Mutating an antibody against a Confluentibacter flavum sorting domain

The target comes from a secretion system C-terminal sorting domain-containing protein of Confluentibacter flavum. Its sequence is: MVLKFGQVFEEINISIVNSMGQKIYNTTFNFSDAVTFGIGNASKGLYFVTVNTNTAETATLKFIKN

The binder is an antibody Fv with a heavy and a light chain, and it starts as: VH: EVQLQESGPSLVKPSQTLSLTCSVTGVSITSNVWNWIRKFPGNKFEYMGYIYSPENIYYNPSLKSRISFTRDTSKNQFYLKLNSVTTEDTATYYCAINQLRIWGAGTTVTVSS VL: DVVMTQSPVSLPVSLGDQASISCRSSQSLLFVTGNNFLHWFLQKPGQSPKLLIYKASNLNSGVPDRFSGSGSGTDFTFKISRVEAEDLGVYFCFQTRQRPLTFGGGTKLEIK

Structure prediction before any mutation:
Amino acid sequence: MVLKFGQVFEEINISIVNSMGQKIYNTTFNFSDAVTFGIGNASKGLYFVTVNTNTAETATLKFIKN
Amino acid sequence: EVQLQESGPSLVKPSQTLSLTCSVTGVSITSNVWNWIRKFPGNKFEYMGYIYSPENIYYNPSLKSRISFTRDTSKNQFYLKLNSVTTEDTATYYCAINQLRIWGAGTTVTVSS
Amino acid sequence: DVVMTQSPVSLPVSLGDQASISCRSSQSLLFVTGNNFLHWFLQKPGQSPKLLIYKASNLNSGVPDRFSGSGSGTDFTFKISRVEAEDLGVYFCFQTRQRPLTFGGGTKLEIK
Repeated sequence: MVLKFGQVFEEINISIVNSMGQKIYNTTFNFSDAVTFGIGNASKGLYFVTVNTNTAETATLKFIKN
Repeated sequence: EVQLQESGPSLVKPSQTLSLTCSVTGVSITSNVWNWIRKFPGNKFEYMGYIYSPENIYYNPSLKSRISFTRDTSKNQFYLKLNSVTTEDTATYYCAINQLRIWGAGTTVTVSS
Repeated sequence: DVVMTQSPVSLPVSLGDQASISCRSSQSLLFVTGNNFLHWFLQKPGQSPKLLIYKASNLNSGVPDRFSGSGSGTDFTFKISRVEAEDLGVYFCFQTRQRPLTFGGGTKLEIK
């Protein structure tokens, strides 16, 4: 999965939970304007991706792995 | 080595537009977020904003109606324009990159009749 | 805007003394990674600002280890263990946790 931010952030934190609320991924990217991450070993299903940047921006995205 | 240098007029009359240039060596302007900061008399810094690309610009809300940023990738230069200046815009102006880790030397602008 | 309050405004010291500078923010500068987006720089007369400490406690490259930073959330401290003549100037904290970026009012380090 690729997210593009349109500017460089010093820190970008990506956190992913499954439909049961279990955190299965937590990674921080540094000095980046785009991030690439995946959950290739995870089960098929619904996942929630939370994105935080050091400048107080946050978003939660729904993702379906087939 | 990365070097930043601000240039422009040292004296501007009230109501005119202030135009400044940041000239860059040692890094491409397309690979960085370029910030403008000013320092008023009395050691007060104000963050003016940044340009990353023509589509990604931030202006401090305190200046938004008067300020614009542009760039020229062929000259590796960044530009600041500040409209309708008053004596309160008298300051030393800096460009900076890398989350304000690398600063230019600054250029002092006086707004006076 | 995040208000940055720095104290003291002026700090007279003798060479070899420890110096301590306080910076407080009106909002937490702590990020989910555990890092605090609070930084310290020095500006000497006629020179560009020079970064000393980033993310509260990390020394910038080439900065002597007599400089240190500490704190978390809203309260931060900058220290010089043994002041040298080359250390005089004005010290500033600033934050990159929230836009617009904001700065402390500065602390002038004076050699008595």

The site spans target loop residues G6 to E10, F31, N54 and T55, and strand residues E11, N13, T28, N52, T53, A56 and E57. Antibody residues are labelled heavy or light and numbered sequentially along each chain. Every structure and binding change here is computed, and none is measured. Each mutant is built on the incumbent, the best design so far, and compared with it.

Take Y to L at heavy position 52, R to T at heavy 101, F to P at light 31 and T to D at light 33. Heavy Y52 rests on target V8, and heavy R101 grazes target F31. Light F31 covers target E11, N13 and N52 to N54, while light T33 hydrogen-bonds to E11 and touches T28. How would these mutations change the interaction?

Result: They are predicted to weaken it greatly. No reliable pose emerges. Losing two aromatic rings and placing an acid beside target E11 are plausible causes, but the four effects cannot be separated.

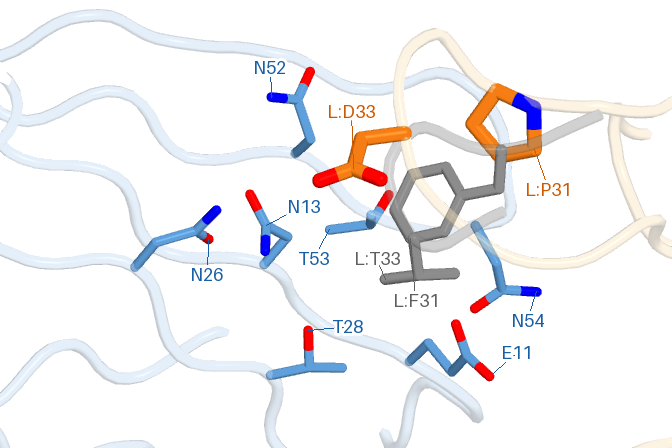
Light F to P at 31 and T to D at 33, laid onto the incumbent's pose near target E11, N13, T28 and N54, with old side chains gray, new ones orange and target residues blue. Throughout, dashed lines are the polar contacts of just the one model drawn; the text follows the consensus of the predictions, so the two can differ.

Light R97, in CDR-L3, lies against target N54, hydrogen-bonds to its backbone and pairs backbone to backbone with A56. What happens to predicted affinity with R to L at position 97?

Result: It falls. The complex cannot be placed with confidence. Leucine's side chain cannot donate a hydrogen bond, which probably costs the link to N54.

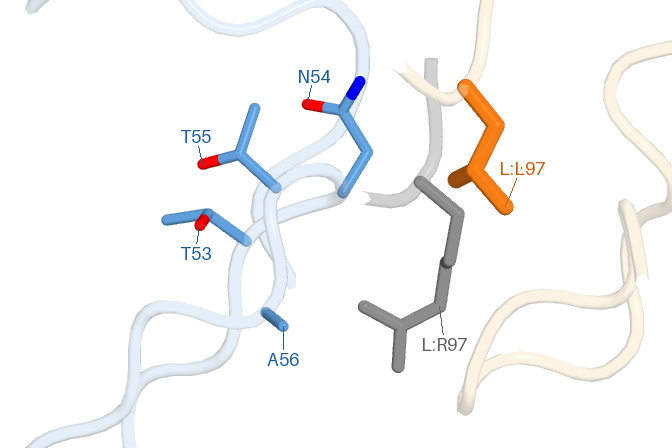
Light R to L at 97, beside target T53 to A56.

Does R to F at light position 97, replacing that same link to target N54 with a ring, hurt binding?

Result: Yes, badly, in the prediction. The pose is again uncertain. Phenylalanine also lacks a donor, and its rigid bulk may fit this loop poorly.

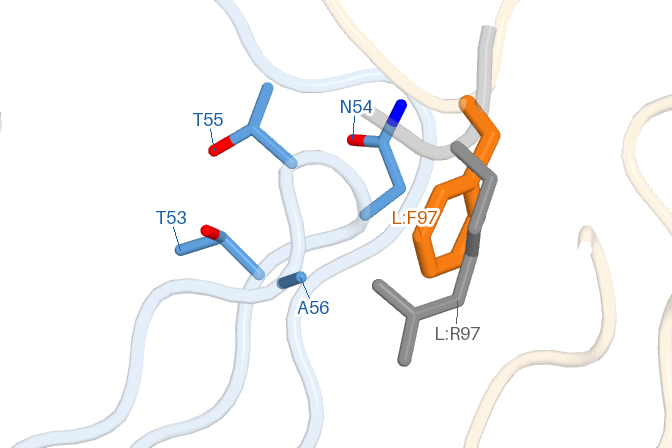
Light R to F at 97, beside target T53 to A56.

Light F31, in CDR-L1, spreads across target E11, N13 and N52 to N54. With F to N at position 31, is the mutant a tighter or a looser binder?

Result: Looser, as modelled, with no dependable pose. Asparagine might seem suited to polar neighbours, but the broad face of the ring probably matters more.

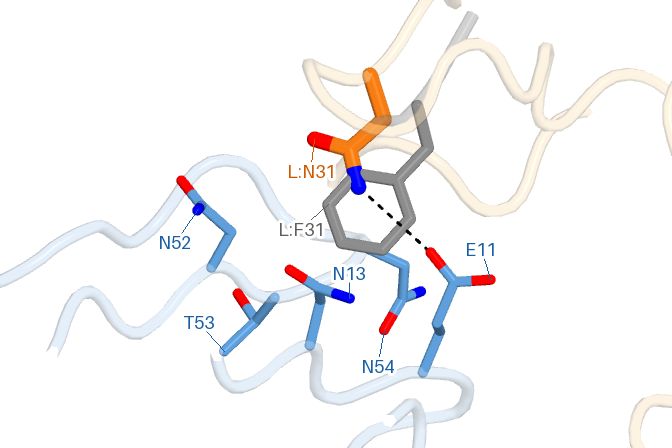
Light F to N at 31, near target E11, N13 and N52 to N54.

Light K55, in CDR-L2, forms salt bridges with target E10 and E11, and light R97 holds N54. If we introduce K to N at position 55 and R to Q at position 97, should we expect improvement?

Result: No, expect a decline. The docking is unresolved. Two positive charges disappear at an acidic site, a likely cost, though neither mutation is isolated.

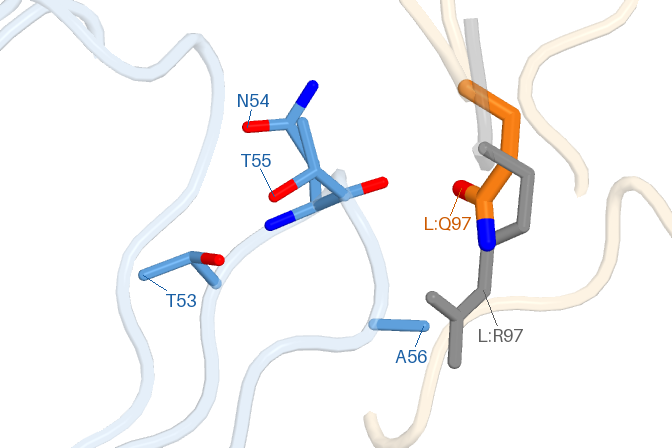
Light R to Q at 97, beside target T53 to A56.

Light F37 sits against target E10, E11 and N54, sharing the last two with light F31. How would F to L at position 31 and F to W at position 37 change the interaction?

Result: They would weaken it, by prediction. No trustworthy arrangement appears. Both residues stay hydrophobic, so shape may be the issue, with leucine covering less and tryptophan needing more room.

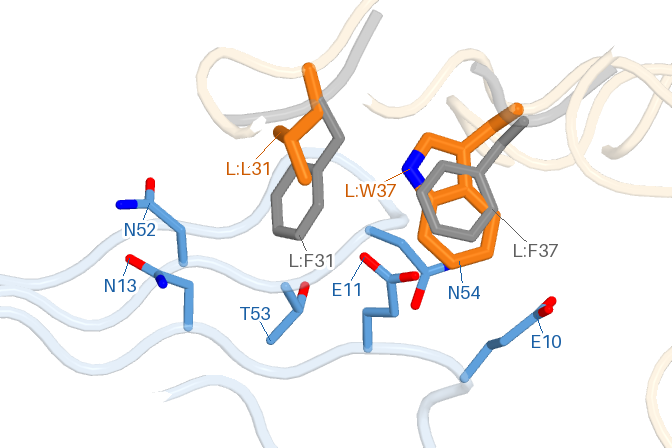
Light F to L at 31 and F to W at 37, laid onto the incumbent's pose near target E10, E11, N13 and N54.

Return to light R97 and its bond to the target N54 backbone. What does R to Y at position 97 do to predicted affinity?

Result: It drops steeply, and the pose is undetermined. Tyrosine has a donor, so a donor alone is evidently not enough. Arginine's flexible reach and charge probably count too.

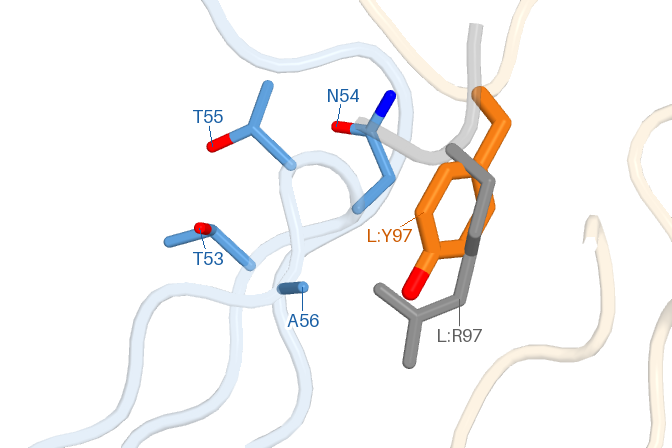
Light R to Y at 97, beside target T53 to A56.

Light N35 hydrogen-bonds to target E11, and light F37 lies over E10, E11 and N54. Do N to G at position 35 and F to Q at position 37 hurt binding?

Result: Yes, predicted binding suffers greatly. The model settles on no placement. Removing both a donor and a ring probably leaves E11 poorly supported.

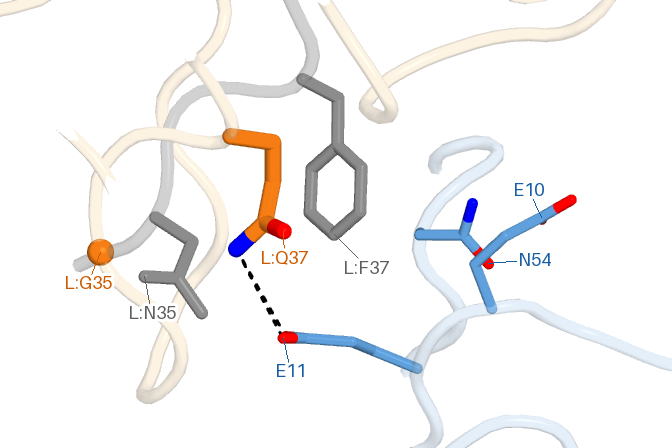
Light N to G at 35 and F to Q at 37, near target E10, E11 and N54.

Light T33 hydrogen-bonds to target E11 and touches T28. Does T to S at position 33 give a tighter or a looser binder?

Result: Tighter, as computed, and this mutant becomes the incumbent. Serine keeps both contacts. Elsewhere, heavy N56 gains a hydrogen bond to target Q7, while heavy Y52 leaves V8. Dropping a methyl group may let the antibody settle differently, but the local contacts do not explain the gain.

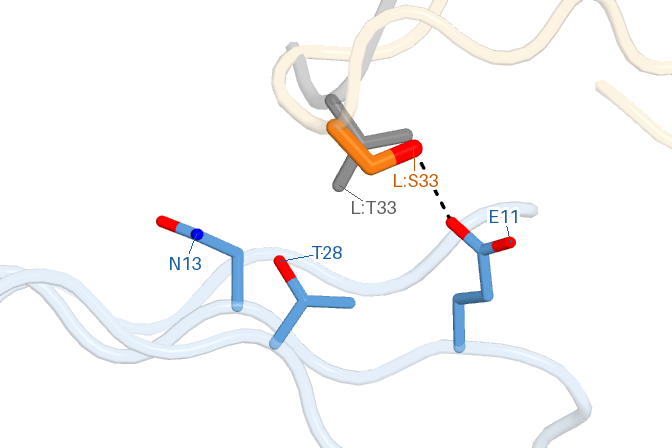
Light T to S at 33, near target E11, N13 and T28.

Next come Y to F at heavy position 52, N to R at heavy 56, N to S at heavy 98 and R to K at light 97. Heavy Y52 now rests on target G6 and Q7, and heavy N56 hydrogen-bonds to both. Heavy N98 has no lasting contact, and light R97 bonds to target N54. Should we expect improvement?

Result: No, expect a large decline. No convincing pose is found. Arginine may crowd the G6 and Q7 loop, and lysine may not replace arginine at N54, but blame cannot be assigned.

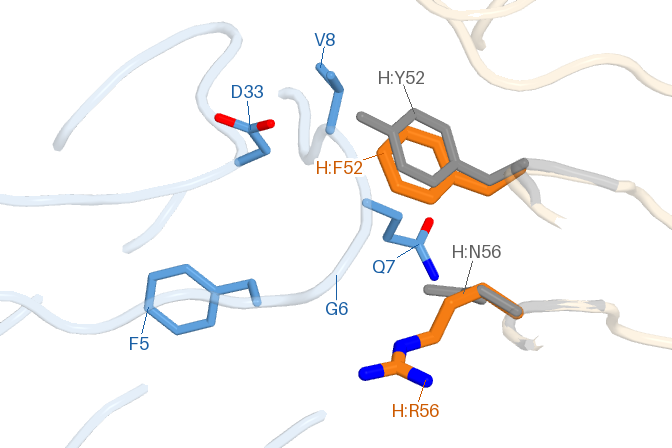
Heavy N to R at 56 and Y to F at 52, laid onto the incumbent's pose near target F5 to V8.

Consider W to A at heavy position 34, N to Q at light 60, and R to Y at both light 97 and light 99. The first two residues make no stable target contact. Light R97 holds target N54, while light R99 bonds to Q7, touches T55 and forms a salt bridge with E57. How would the interaction change?

Result: It is predicted to weaken sharply, leaving the pose in doubt. Tyrosine at light 97 is already costly alone, and removing the tryptophan may also disturb the heavy domain's core.

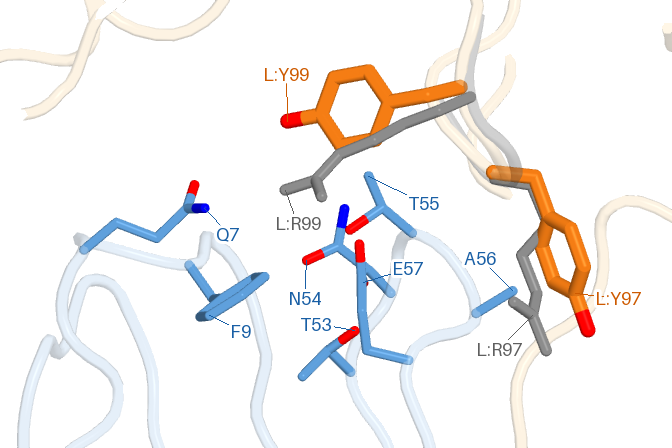
Light R to Y at 97 and 99, laid onto the incumbent's pose near target Q7 and N54 to E57.

Light T96 makes a backbone hydrogen bond to target N54, and light F37 meets E10, E11 and N54. How does predicted affinity respond to F to L at position 37 and T to S at position 96?

Result: It falls a long way, with no secure pose. Serine can keep a backbone bond, so the lost ring is the likelier cause.

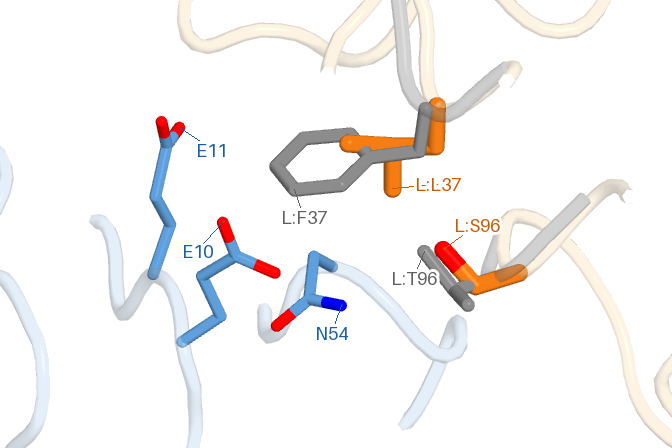
Light F to L at 37 and T to S at 96, laid onto the incumbent's pose near target E10, E11 and N54.

Heavy V33, in CDR-H1, only brushes target Q7 and V8. Heavy N56, in CDR-H2, hydrogen-bonds to Q7 and the G6 backbone. Do V to Y at position 33 and N to S at position 56 hurt binding?

Result: No, they are predicted to help, and both enter the incumbent. Heavy Y33 packs against target Q7 and V8 and hydrogen-bonds to Q7 and the V8 backbone. Heavy S56 keeps only the Q7 bond. Heavy Y52 gains a bond to the V8 backbone, while heavy Y50, Y52 and Q99 lose packing on target Q7, G6 and E10, respectively. Tyrosine plausibly fills space that valine cannot reach, though the credit belongs to the pair.

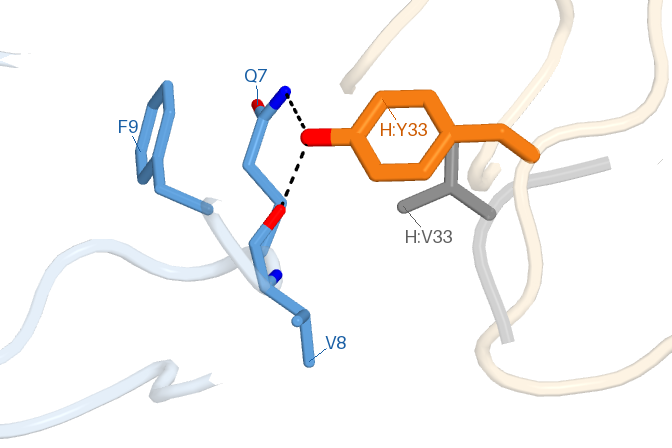
Heavy V to Y at 33, beside target Q7, V8 and F9.

Now take S to D at heavy position 31, N to D at heavy 32, N to Q at light 60 and R to H at light 99. Of the old residues, only light R99 steadily meets the target, touching T55 and forming a salt bridge with E57. Is this mutant tighter or looser?

Result: Tighter, in the model, and all four mutations are carried forward. Light H99 keeps T55 but gives up the salt bridge, and the other three still make no steady contact. Light R97 regains its backbone pairing with target A56, while heavy Y33 stops packing on Q7. CDR-L3 may sit better, but the contacts offer no clear explanation.

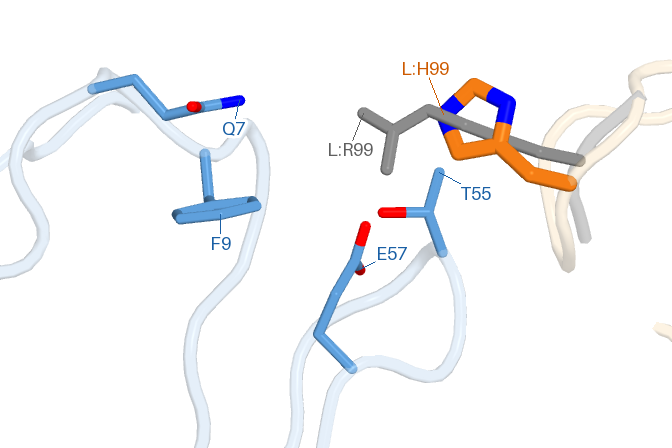
Light R to H at 99, near target Q7, F9, T55 and E57.

Suppose we make L to V at heavy position 100, F to L at light 37, R to L at light 97 and H to R at light 99. Heavy L100 has no regular target contact. Light F37 covers target E10, E11 and N54, light R97 bonds to N54 and A56, and light H99 touches T55. Should we expect improvement?

Result: No, expect a severe decline. The binding mode is unclear. Leucine at light 97 hurts on its own, and leucine at light 37 probably adds to the damage.

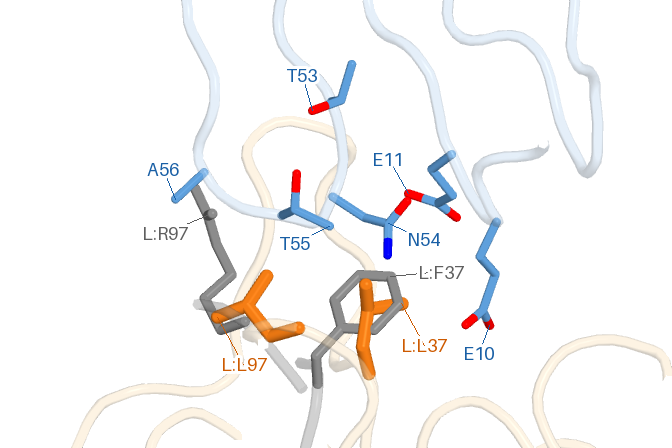
Light R to L at 97 and F to L at 37, near target E10, E11 and T53 to A56.

Try Y to F at heavy position 52, S to N at heavy 56, T to S at light 96 and H to L at light 99. Heavy Y52 touches target Q7 and bonds to the V8 backbone, and heavy S56 bonds to Q7. Light T96 bonds to target N54, and light H99 touches T55. How would the interaction change?

Result: It would weaken, as computed. Heavy F52 packs against Q7 and V8 without the hydrogen bond. Heavy N56 touches Q7 but bonds to the G6 backbone instead. Both light residues keep their contacts, so the two lost hydroxyl bonds are the likeliest cause.

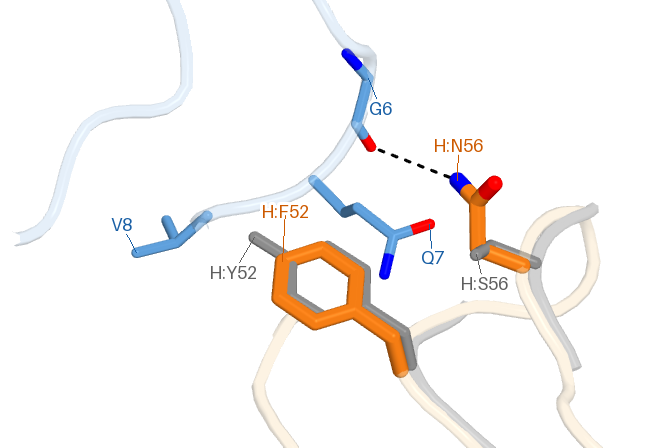
Heavy Y to F at 52 and S to N at 56, beside target G6, Q7 and V8.

Light N35 still hydrogen-bonds to target E11. What does N to G at position 35 do to predicted affinity by itself?

Result: It falls. Glycine makes no steady contact, and light K55 loses its salt bridge with target E10. The asparagine probably both holds E11 and helps organize its neighbours.

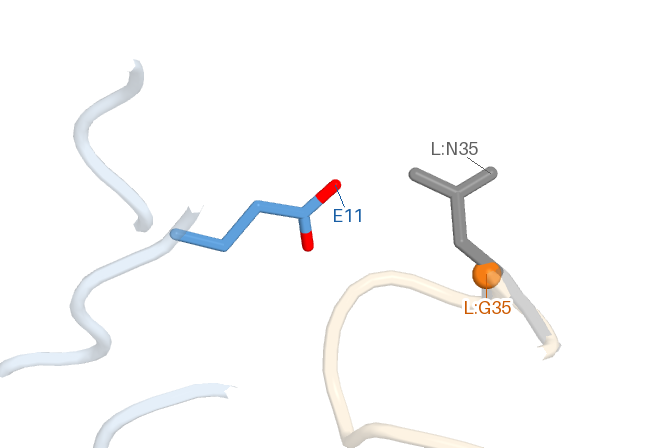
Light N to G at 35, beside target E11.

The best design overall is the incumbent, carrying heavy D31, D32, Y33 and S56 with light S33, Q60 and H99. Its predicted binding is far better than the start's, and its interface is modelled with confidence. Its sequence is: VH: EVQLQESGPSLVKPSQTLSLTCSVTGVSITDDYWNWIRKFPGNKFEYMGYIYSPESIYYNPSLKSRISFTRDTSKNQFYLKLNSVTTEDTATYYCAINQLRIWGAGTTVTVSS VL: DVVMTQSPVSLPVSLGDQASISCRSSQSLLFVSGNNFLHWFLQKPGQSPKLLIYKASNLQSGVPDRFSGSGSGTDFTFKISRVEAEDLGVYFCFQTRQHPLTFGGGTKLEIK

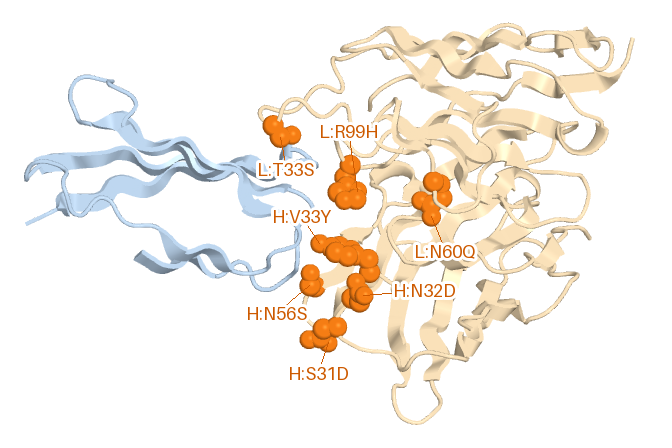
The final complex, with the target pale blue, the binder pale orange and side chains that differ from the start as orange spheres.

So what does this target want? Around target E10 and E11, the predictions favor a positive charge and hydrogen-bond donors, supplied by light K55, S33 and N35. They favor phenylalanine at light 31 and 37 to cover E11 and N54, although position 37 is never changed alone. At the target's N54 to A56 stretch they favor arginine at light 97, supported by the backbone of light 96. Histidine serves at light 99, where a salt bridge to E57 appears dispensable. At target Q7 and V8 they favor hydroxyl groups, from tyrosines at heavy 33, 50 and 52 and serine at heavy 56.

The clearest things to avoid, by prediction, are leucine or an aromatic ring at light 97, asparagine at light 31 and glycine at light 35. Evidence from combined mutations also argues against resizing light F37, neutralizing light K55 or stripping the hydroxyls that hold target Q7 and V8.